# An antibody Fv against a fungal ricin B lectin domain

Let's begin with the surface that the binder covered. It lay on a ricin B lectin domain-containing protein from Agaricomycetes, and it consisted mostly of loops, with a few strand residues among them. Aspartates and glutamates were plentiful, mixed with threonines, prolines and the occasional arginine.

Here is the target: MPALDTGRYIITNVKYGNLAVLPDANDESDIIAGVEENNPGEKWNVTLLNNRKFTIKNHGFDHFAGCETRPEKGDTVFGRERNKQWVIRETRIKGRYTISPTDGDVFWGLPDGESETPITLASTPNDSKNQWTFTETSA

And here is the starting Fv: VH: QITLKESGPTLVKPTQTLTLTCTFSGFSARDYPLRMSWIRQPPGKALEWLASITRYDIKRYNPSLKSRLTVTKDTSKNQVVLTMTNMDPVDTATYYCARRGGGGFLYWGQGTLVTVSS VL: DIQMTQSPSSLSTSVGDRVTITCRASQDIEDDLAWYQQKPGKAPKLLIYDATSLKSGVASRFSGSGSGTDFTFTISSLQPEDVATYFCQQRRDRPYTFGQGTKLEIK

Folding the sequences together gives this model.
């Protein structure tokens, strides 16, 4: 059973309430923590693929969320033209998800609740700072 | 126009500390995609990645040299600085700074030859 | 560390000839490979990324192929301005490592 349907979402950190925001269209700009303020980069087209993986494409800037190959703890997540497949898995708590690359045991997370803090890959998927909610949007 | 330029001493003695500065223009140390690296090439040998630093001061080092390397950034001057301690003649190489992008190292400086001898 | 073995170490051939340079990785790197050109006295230039993708603005006579452990860089018809050292870089696992380089000369 897929964790999410294909759709357009705002992606919100469970612990801190910050949004995942791509700040511009430059190649490999870090995805950062932001607040909801109608930023062009706060909406994401999340697509479920036939292999049950996902692509996550920024609606405003038309770049995919990506990371280093064989990523390590502390690496950032960034926007780029080449797609990247992600594992999005619901936790034991309904509506809370982890987001991880297919080639590393690391997860999107935030180390603090400050604005513009880059999303970095963390090793503790059960920590709510490394968990996200997906809120569907129409625009 | 993007440019990168390495500066620093061209001759150091064994055991001394090398400090190299990369000054860049055409982009800013405050840019979200800022990913700067130091790479060296000993004469007749392969290029060797040394260190990198991001906009947020996330630093990575080649594990074989980590104890000798420090990379820092001066955001207001658009500079990245490499410090390498306890230099040895085997560290004689051309040292490059480079900016990452486009699936690789997209922009490179011209390099500076550093010779380590007594 | 992943070792990149590049061959040949040097090559001398004629204008118009097809040039082939190879890189072998000590372990599977999928397509996480880049090729660079460095002309004498000049900064390196990224030509090919992701093993096969030609960087915008790079001449179409350059190409890359391969995946896994064996990779090939090709110049379909050598031009005088292609005299340079060519090297590969794996970008699969850190530290990202380079091949030794191939010096390309014209007879």
């Amino acid at each position: 059973m897929p964790a999410l349907d294909t759709g357009r979402y705002i992606i919100t950190n469970v612990k801190y309430g910050n949004l995942a925001v791509l700040p511009d269209a430059n190649d490999e700009s870090d995805i950062i923590a932001g607040v909801e303020e109608n930023n062009p980069g706060e909406k994401w087209n999340v697509t479920l693929l036939n292999n049950r993986k996902f692509t996550i494409k920024n609606h405003g800037f038309d770049h995919f969320a990506g990371c280093e190959t064989r990523p390590e703890k502390g690496d950032t997540v960034f926007g780029r033209e080449r797609n990247k497949q992600w594992v999005i898995r619901e936790t034991r708590i309904k509506g809370r998800y982890t987001i991880s690359p297919t080639d590393g045991d690391v997860f999107w997370g935030l180390p603090d609740g400050e604005s513009e803090t880059p999303i970095t890959l963390a090793s503790t998927p059960n920590d709510s700072k490394n968990q996200w909610t997906f809120t569907e949007t129409s625009a | 126009q993007i440019t990168l330029k390495e500066s620093g001493p061209t001759l150091v003695k064994p055991t001394q500390t090398l400090t190299l500065t990369c000054t860049f223009s055409g982009f800013s140390a405050r840019d979200y995609p800022l990913r700067m690296s130091w790479i060296r090439q000993p004469p007749g040998k392969a290029l060797e990645w040394l260190a990198s630093i991001t906009r947020y001061d996330i630093k990575r080092y080649n594990p074989s040299l980590k104890s000798r390397l420090t990379v820092t950034k001066d955001t207001s001057k658009n500079q990245v600085v490499l410090t390498m301690t306890n230099m040895d003649p085997v560290d004689t190489a051309t040292y490059y700074c480079a900016r990452r992008g486009g699936g690789g190292f997209l922009y490179w400086g011209q390099g500076t030859l550093v010779t380590v001898s007594s | 560390d992943i070792q990149m073995t590049q061959s040949p170490s040097s090559l001398s051939t004629s204008v118009g000839d097809r040039v082939t340079i190879t890189c072998r990785a000590s372990q599977d790197i999928e397509d996480d490979l880049a090729w660079y050109q460095q002309k004498p006295g000049k900064a390196p230039k990224l030509l090919i990324y992701d093993a096969t993708s030609l960087k915008s603005g790079v001449a179409s006579r350059f190409s890359g192929s391969g995946s896994g452990t064996d990779f090939t860089f090709t110049i379909s018809s050598l031009q005088p301005e292609d005299v340079a050292t060519y090297f590969c870089q794996q970008r699969r696992d850190r530290p990202y490592t380079f091949g030794q380089g191939t010096k390309l000369e014209i007879k």

Every structure and binding effect I describe was a model prediction, not an experimental finding. I number residues sequentially along each chain, without an antibody numbering scheme. Each design made one swap in the parent, meaning the best design up to that point.

## Heavy-chain loops and the acidic surface

Introducing heavy-chain P33A greatly increased the predicted affinity. In CDR-H1, the proline had rested against target Asn26, whereas the alanine lay against target Ser29. Next door, heavy-chain Tyr32 gained a backbone-to-backbone hydrogen bond with target Asp30 and packing against target Glu116. Salt bridges from heavy-chain Arg35 to target Glu28 and from light-chain Arg92 to target Asp103 disappeared. My reading is that removing the rigid proline let the loop settle better. This design became the parent.

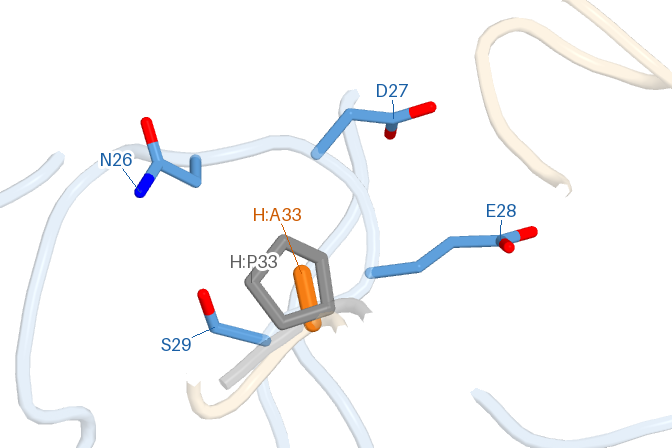
Heavy-chain P33A, with the old side chain in gray, the new one in orange, and target Asn26, Asp27, Glu28 and Ser29 in blue. Here and below, any dashes link polar atoms that lie close in one sampled model; some don't hold up in repeat predictions, and the text doesn't count them.

Next came heavy-chain R100K: a large predicted regression from the parent. Like the arginine, this CDR-H3 lysine formed salt bridges with target Glu28 and Glu68, and light-chain Asp32 even gained one with target Arg82. The contacts therefore didn't explain the drop, though arginine's broad, flat guanidinium group may span carboxylates better. The arginine stayed.

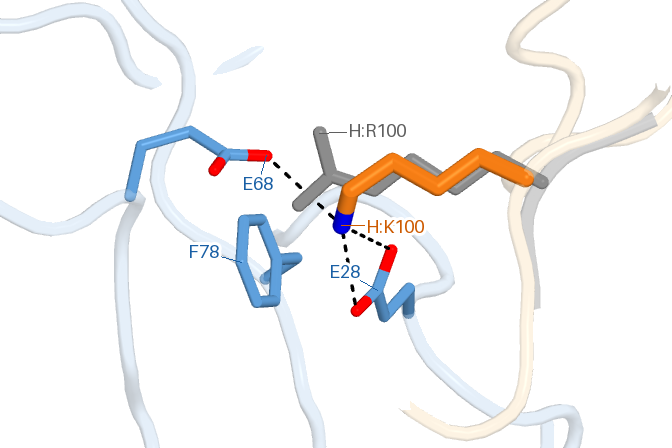
Heavy-chain R100K with target Glu28, Glu68 and Phe78.

With heavy-chain T54Q present, the binder's hold was predicted to tighten. The CDR-H2 threonine had made no lasting contact, while the glutamine hydrogen-bonded to target Thr76. An amide reaching toward this polar patch may have fitted better than a short, branched side chain, whether or not that particular bond mattered. The swap was carried forward.

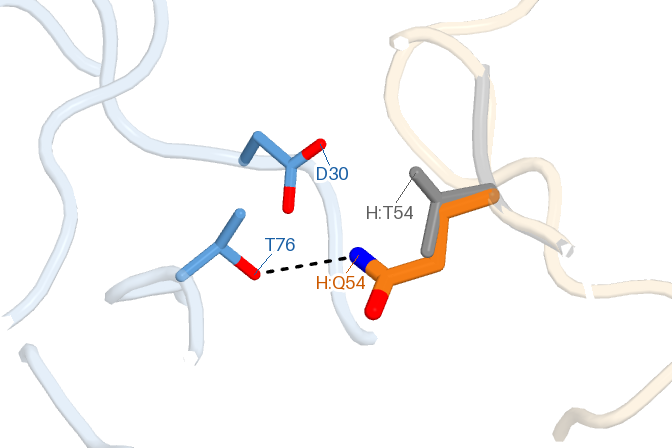
Heavy-chain T54Q with target Asp30 and Thr76.

Heavy-chain R55K seemed, in the model, to diminish affinity. This CDR-H2 arginine had formed a salt bridge with target Glu116, and the lysine found no consistent partner. The charge was the same, so I suspect the shorter reach. The parent was kept.

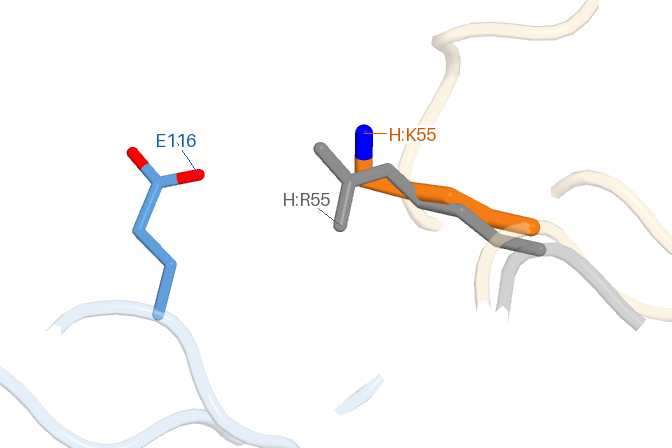
Heavy-chain R55K with target Glu116.

## Around target Thr69 and Thr76

Putting light-chain R91Q into the binder sharply decreased its computed affinity. The CDR-L3 arginine had hydrogen-bonded through its backbone to target Thr69, which the glutamine only grazed. Light-chain Arg94 lost its hydrogen bond to the backbone of target Arg70 but gained a salt bridge with target Glu72, and heavy-chain Arg35 regained its bridge to target Glu28. Those mixed changes hardly accounted for so large a fall; removing a positive charge near an acidic surface may have contributed. The swap was dropped.

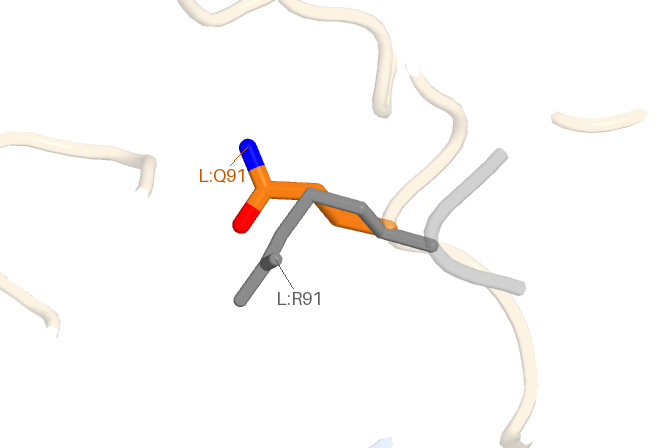
Light-chain R91Q, with no target residue near enough to be drawn.

Then came heavy-chain R35Y: a modelled step down from the parent. From CDR-H1, the arginine had lain against target Glu28 and hydrogen-bonded to its backbone, while making a salt bridge with target Asp30 and a hydrogen bond to target Thr76. The tyrosine merely brushed target Glu68. Heavy-chain Arg100 picked up packing against target Glu28, but heavy-chain Tyr56 and light-chain Arg94 lost contacts. A neutral ring apparently could not sustain that polar network, and the parent stood.

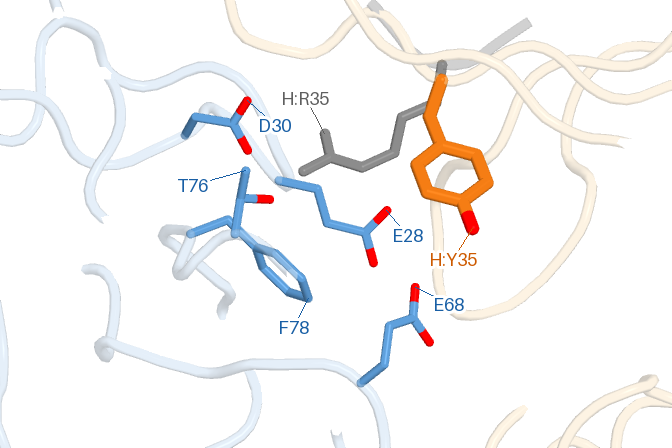
Heavy-chain R35Y with target Glu28, Asp30, Glu68, Thr76 and Phe78.

Once light-chain R92T was in place, the predicted grip tightened. The CDR-L3 arginine had bonded through its backbone to target Thr69, but its charge sat close to that of target Arg70. The threonine nestled against both residues and made a backbone-to-backbone hydrogen bond with target Arg70.

The surroundings shifted too. Light-chain Gln27 and the backbone of light-chain Asp28 gained hydrogen bonds to target Arg70, as did heavy-chain Arg60 to the backbone of target Lys73. Light-chain Arg91 and Arg94 gave up their hydrogen bonds to target Thr69 and Arg70, respectively, and heavy-chain Tyr56 came off target Asp30. Relieving the repulsion probably let the light chain gather around the target arginine. This became the new parent.

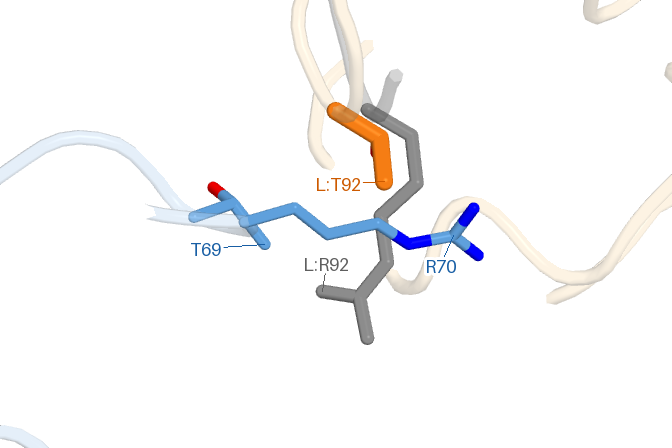
Light-chain R92T with target Thr69 and Arg70.

Heavy-chain Q54N appeared to leave predicted affinity about intact. The glutamine's hydrogen bond to target Thr76 was lost, and the shorter asparagine only skimmed target Asp30 and Thr76, while heavy-chain Tyr56 settled back against target Asp30. So the bond itself looked dispensable, or else the restored packing made up for it. Glutamine remained.

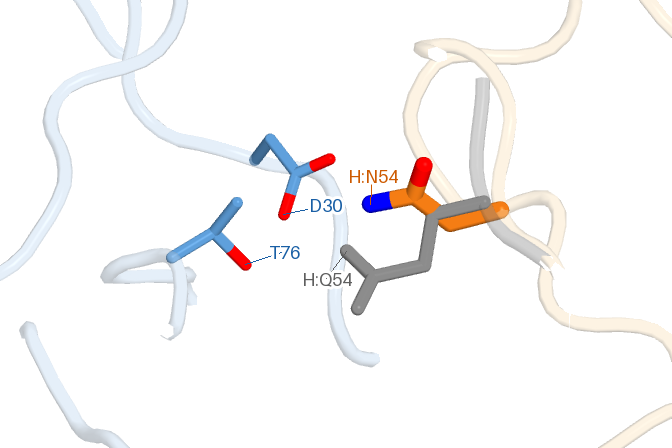
Heavy-chain Q54N with target Asp30 and Thr76.

## CDR-L1 and the target's arginines

Introducing light-chain Q27E left the computed affinity essentially unchanged. A hydrogen bond to target Arg70 became a salt bridge. You might expect a reward for that, but charged groups pay more to shed water, which may have cancelled the attraction. The swap was not retained.

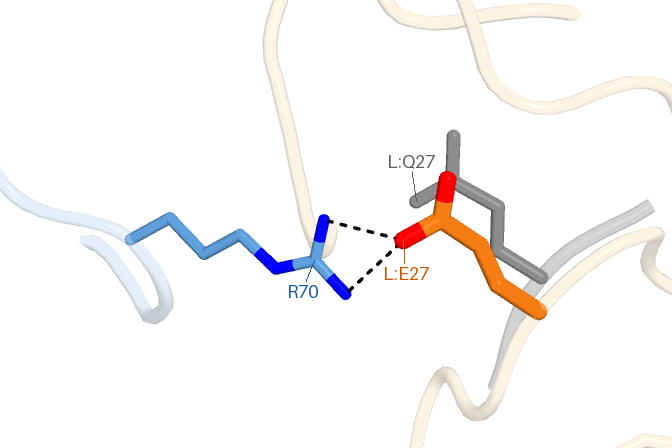
Light-chain Q27E with target Arg70.

For light-chain D31E, the prediction was no real change from the parent. The aspartate had formed a salt bridge with target Arg82, which the longer glutamate scarcely met, and light-chain Asp32 lost its packing against target Thr69. Perhaps the bridge added little because light-chain Asp50 also paired with that arginine. The aspartate stayed.

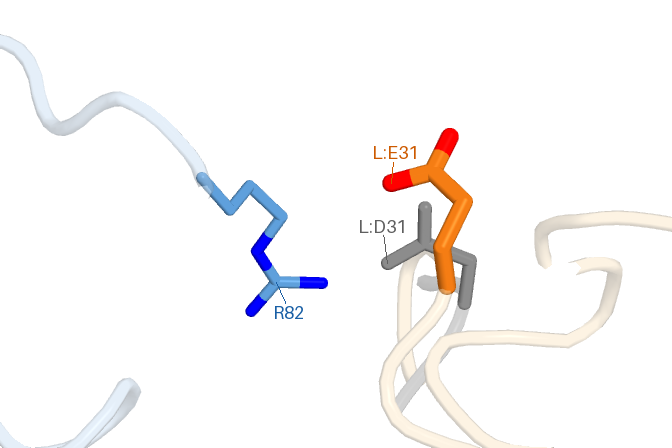
Light-chain D31E with target Arg82.

## Across the target's charged loops

With heavy-chain R35Q present, the hold was predicted to loosen greatly. The arginine's links to target Glu28, Asp30 and Thr76 all vanished, and the glutamine made no stable contact in their place. Taken with the tyrosine result, this suggested that the site needed arginine's combination of charge, reach and hydrogen-bond donors. The parent was kept.

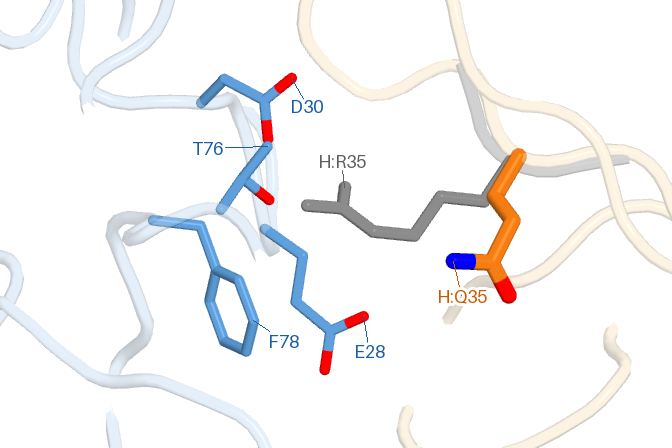
Heavy-chain R35Q with target Glu28, Asp30, Thr76 and Phe78.

Light-chain R94K seemed to reduce the modelled affinity. In CDR-L3, the arginine had leaned on target Glu68 and formed salt bridges with target Glu72 and Asp75. The lysine made only glancing contact with them. Again, positive charge alone was apparently not enough, and the arginine remained.

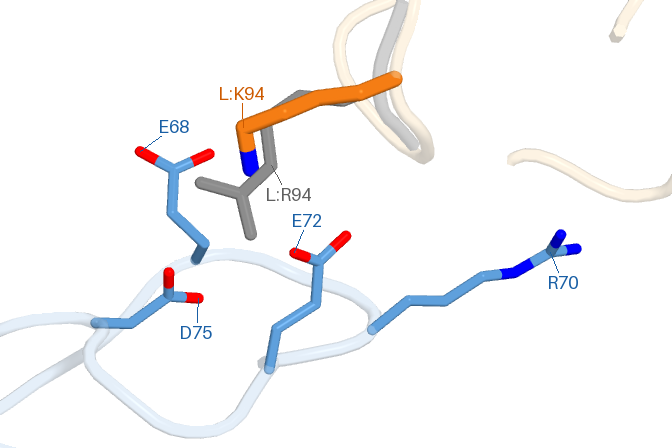
Light-chain R94K with target Glu68, Arg70, Glu72 and Asp75.

Bringing heavy-chain Y32K into the binder decreased its predicted affinity by a wide margin. The CDR-H1 tyrosine had packed against target Pro23, Ser29, Ile32 and Glu116, hydrogen-bonding to the last. The lysine kept the contact with target Pro23 and the backbone bond with target Asp30, and formed a salt bridge with target Glu116, but lost the remaining packing. Heavy-chain Ala33 and light-chain Asp32 also lost packing, while light-chain Arg94 gained a bridge to target Glu68. I infer that new charge pairs could not replace a ring covering this partly nonpolar patch. The swap was set aside.

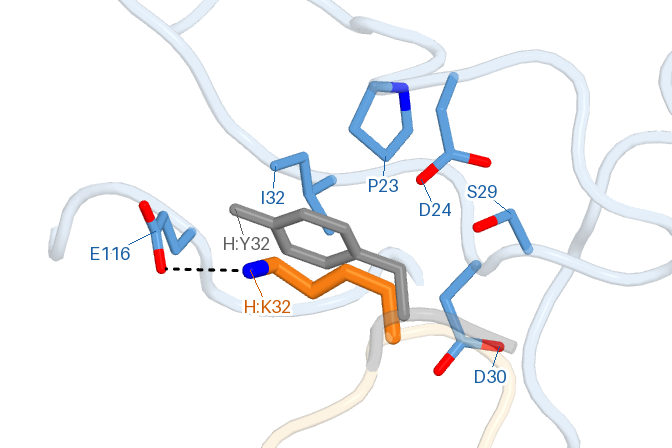
Heavy-chain Y32K with target Pro23, Asp24, Ser29, Asp30, Ile32 and Glu116.

Then came heavy-chain R60I: a computed regression from the parent. The CDR-H2 arginine had paired with target Asp75 and hydrogen-bonded to the backbone of target Lys73; the isoleucine held on to neither. Light-chain Arg94 traded its bridge to target Glu72 for a bond to the backbone of target Arg70, and heavy-chain Tyr56 regained target Asp30. A short, nonpolar side chain presumably had little to offer this charged loop. The parent stood.

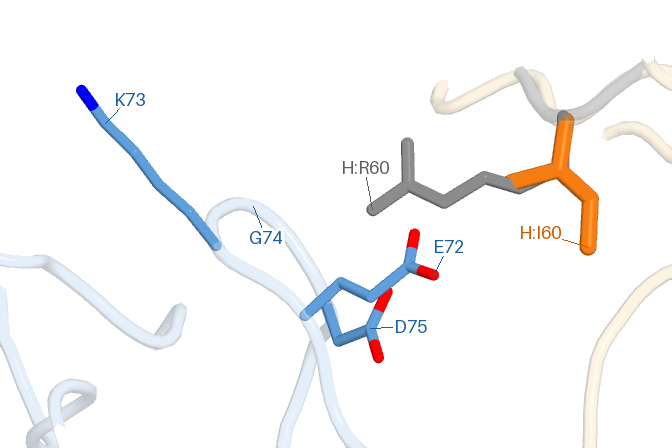
Heavy-chain R60I with target Glu72, Lys73, Gly74 and Asp75.

With light-chain D31Y in place, the predicted grip held roughly steady. The CDR-L1 salt bridge with target Arg82 gave way to a faint touch from the ring, and light-chain Asp32 again lost its packing against target Thr69. As with glutamate, the position seemed tolerant. The swap was not carried forward.

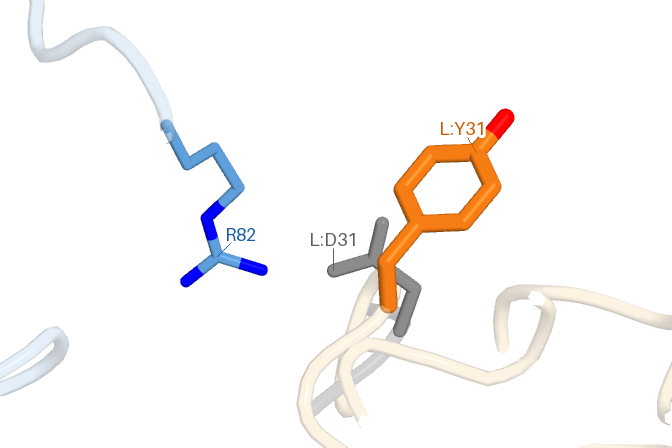
Light-chain D31Y with target Arg82.

## The interface as a whole

The best design combined heavy-chain P33A and T54Q with light-chain R92T. It ranked far above the start, and its interface was predicted with confidence.

Here is its sequence: VH: QITLKESGPTLVKPTQTLTLTCTFSGFSARDYALRMSWIRQPPGKALEWLASIQRYDIKRYNPSLKSRLTVTKDTSKNQVVLTMTNMDPVDTATYYCARRGGGGFLYWGQGTLVTVSS VL: DIQMTQSPSSLSTSVGDRVTITCRASQDIEDDLAWYQQKPGKAPKLLIYDATSLKSGVASRFSGSGSGTDFTFTISSLQPEDVATYFCQQRTDRPYTFGQGTKLEIK

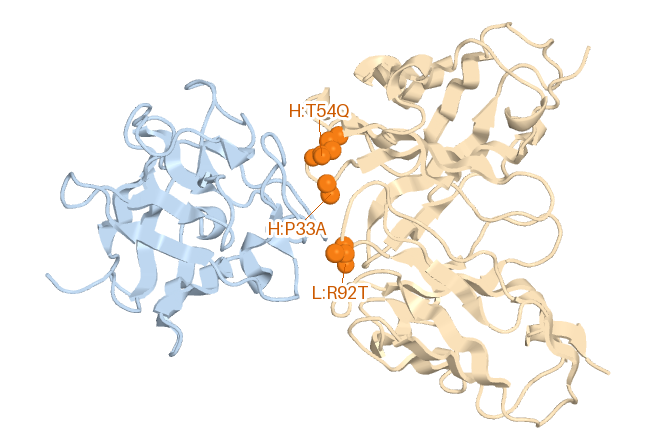
The whole final complex, with the target in pale blue, the binder in pale orange, and the side chains changed by heavy-chain P33A and T54Q and light-chain R92T as orange spheres.

So what did this target want? Above all, the predictions favored arginines facing its acidic loops. Heavy-chain Arg35 and Arg100 served the patch of target Glu28, Asp30 and Glu68, joined in the best design by light-chain Arg91 bridging to target Glu28. Heavy-chain Arg55 met target Glu116, while heavy-chain Arg60 and light-chain Arg94 engaged the loop around target Asp75. Wherever lysine or a neutral residue replaced one of these, predicted binding suffered.

The predictions also favored tyrosine at heavy-chain position 32, a small alanine over proline beside it, and either amide at heavy-chain position 54. Light-chain positions 27 and 31 tolerated the swaps tried. The place to avoid arginine was light-chain position 92, where the target presented its own Arg70 and the predictions preferred a small, neutral threonine.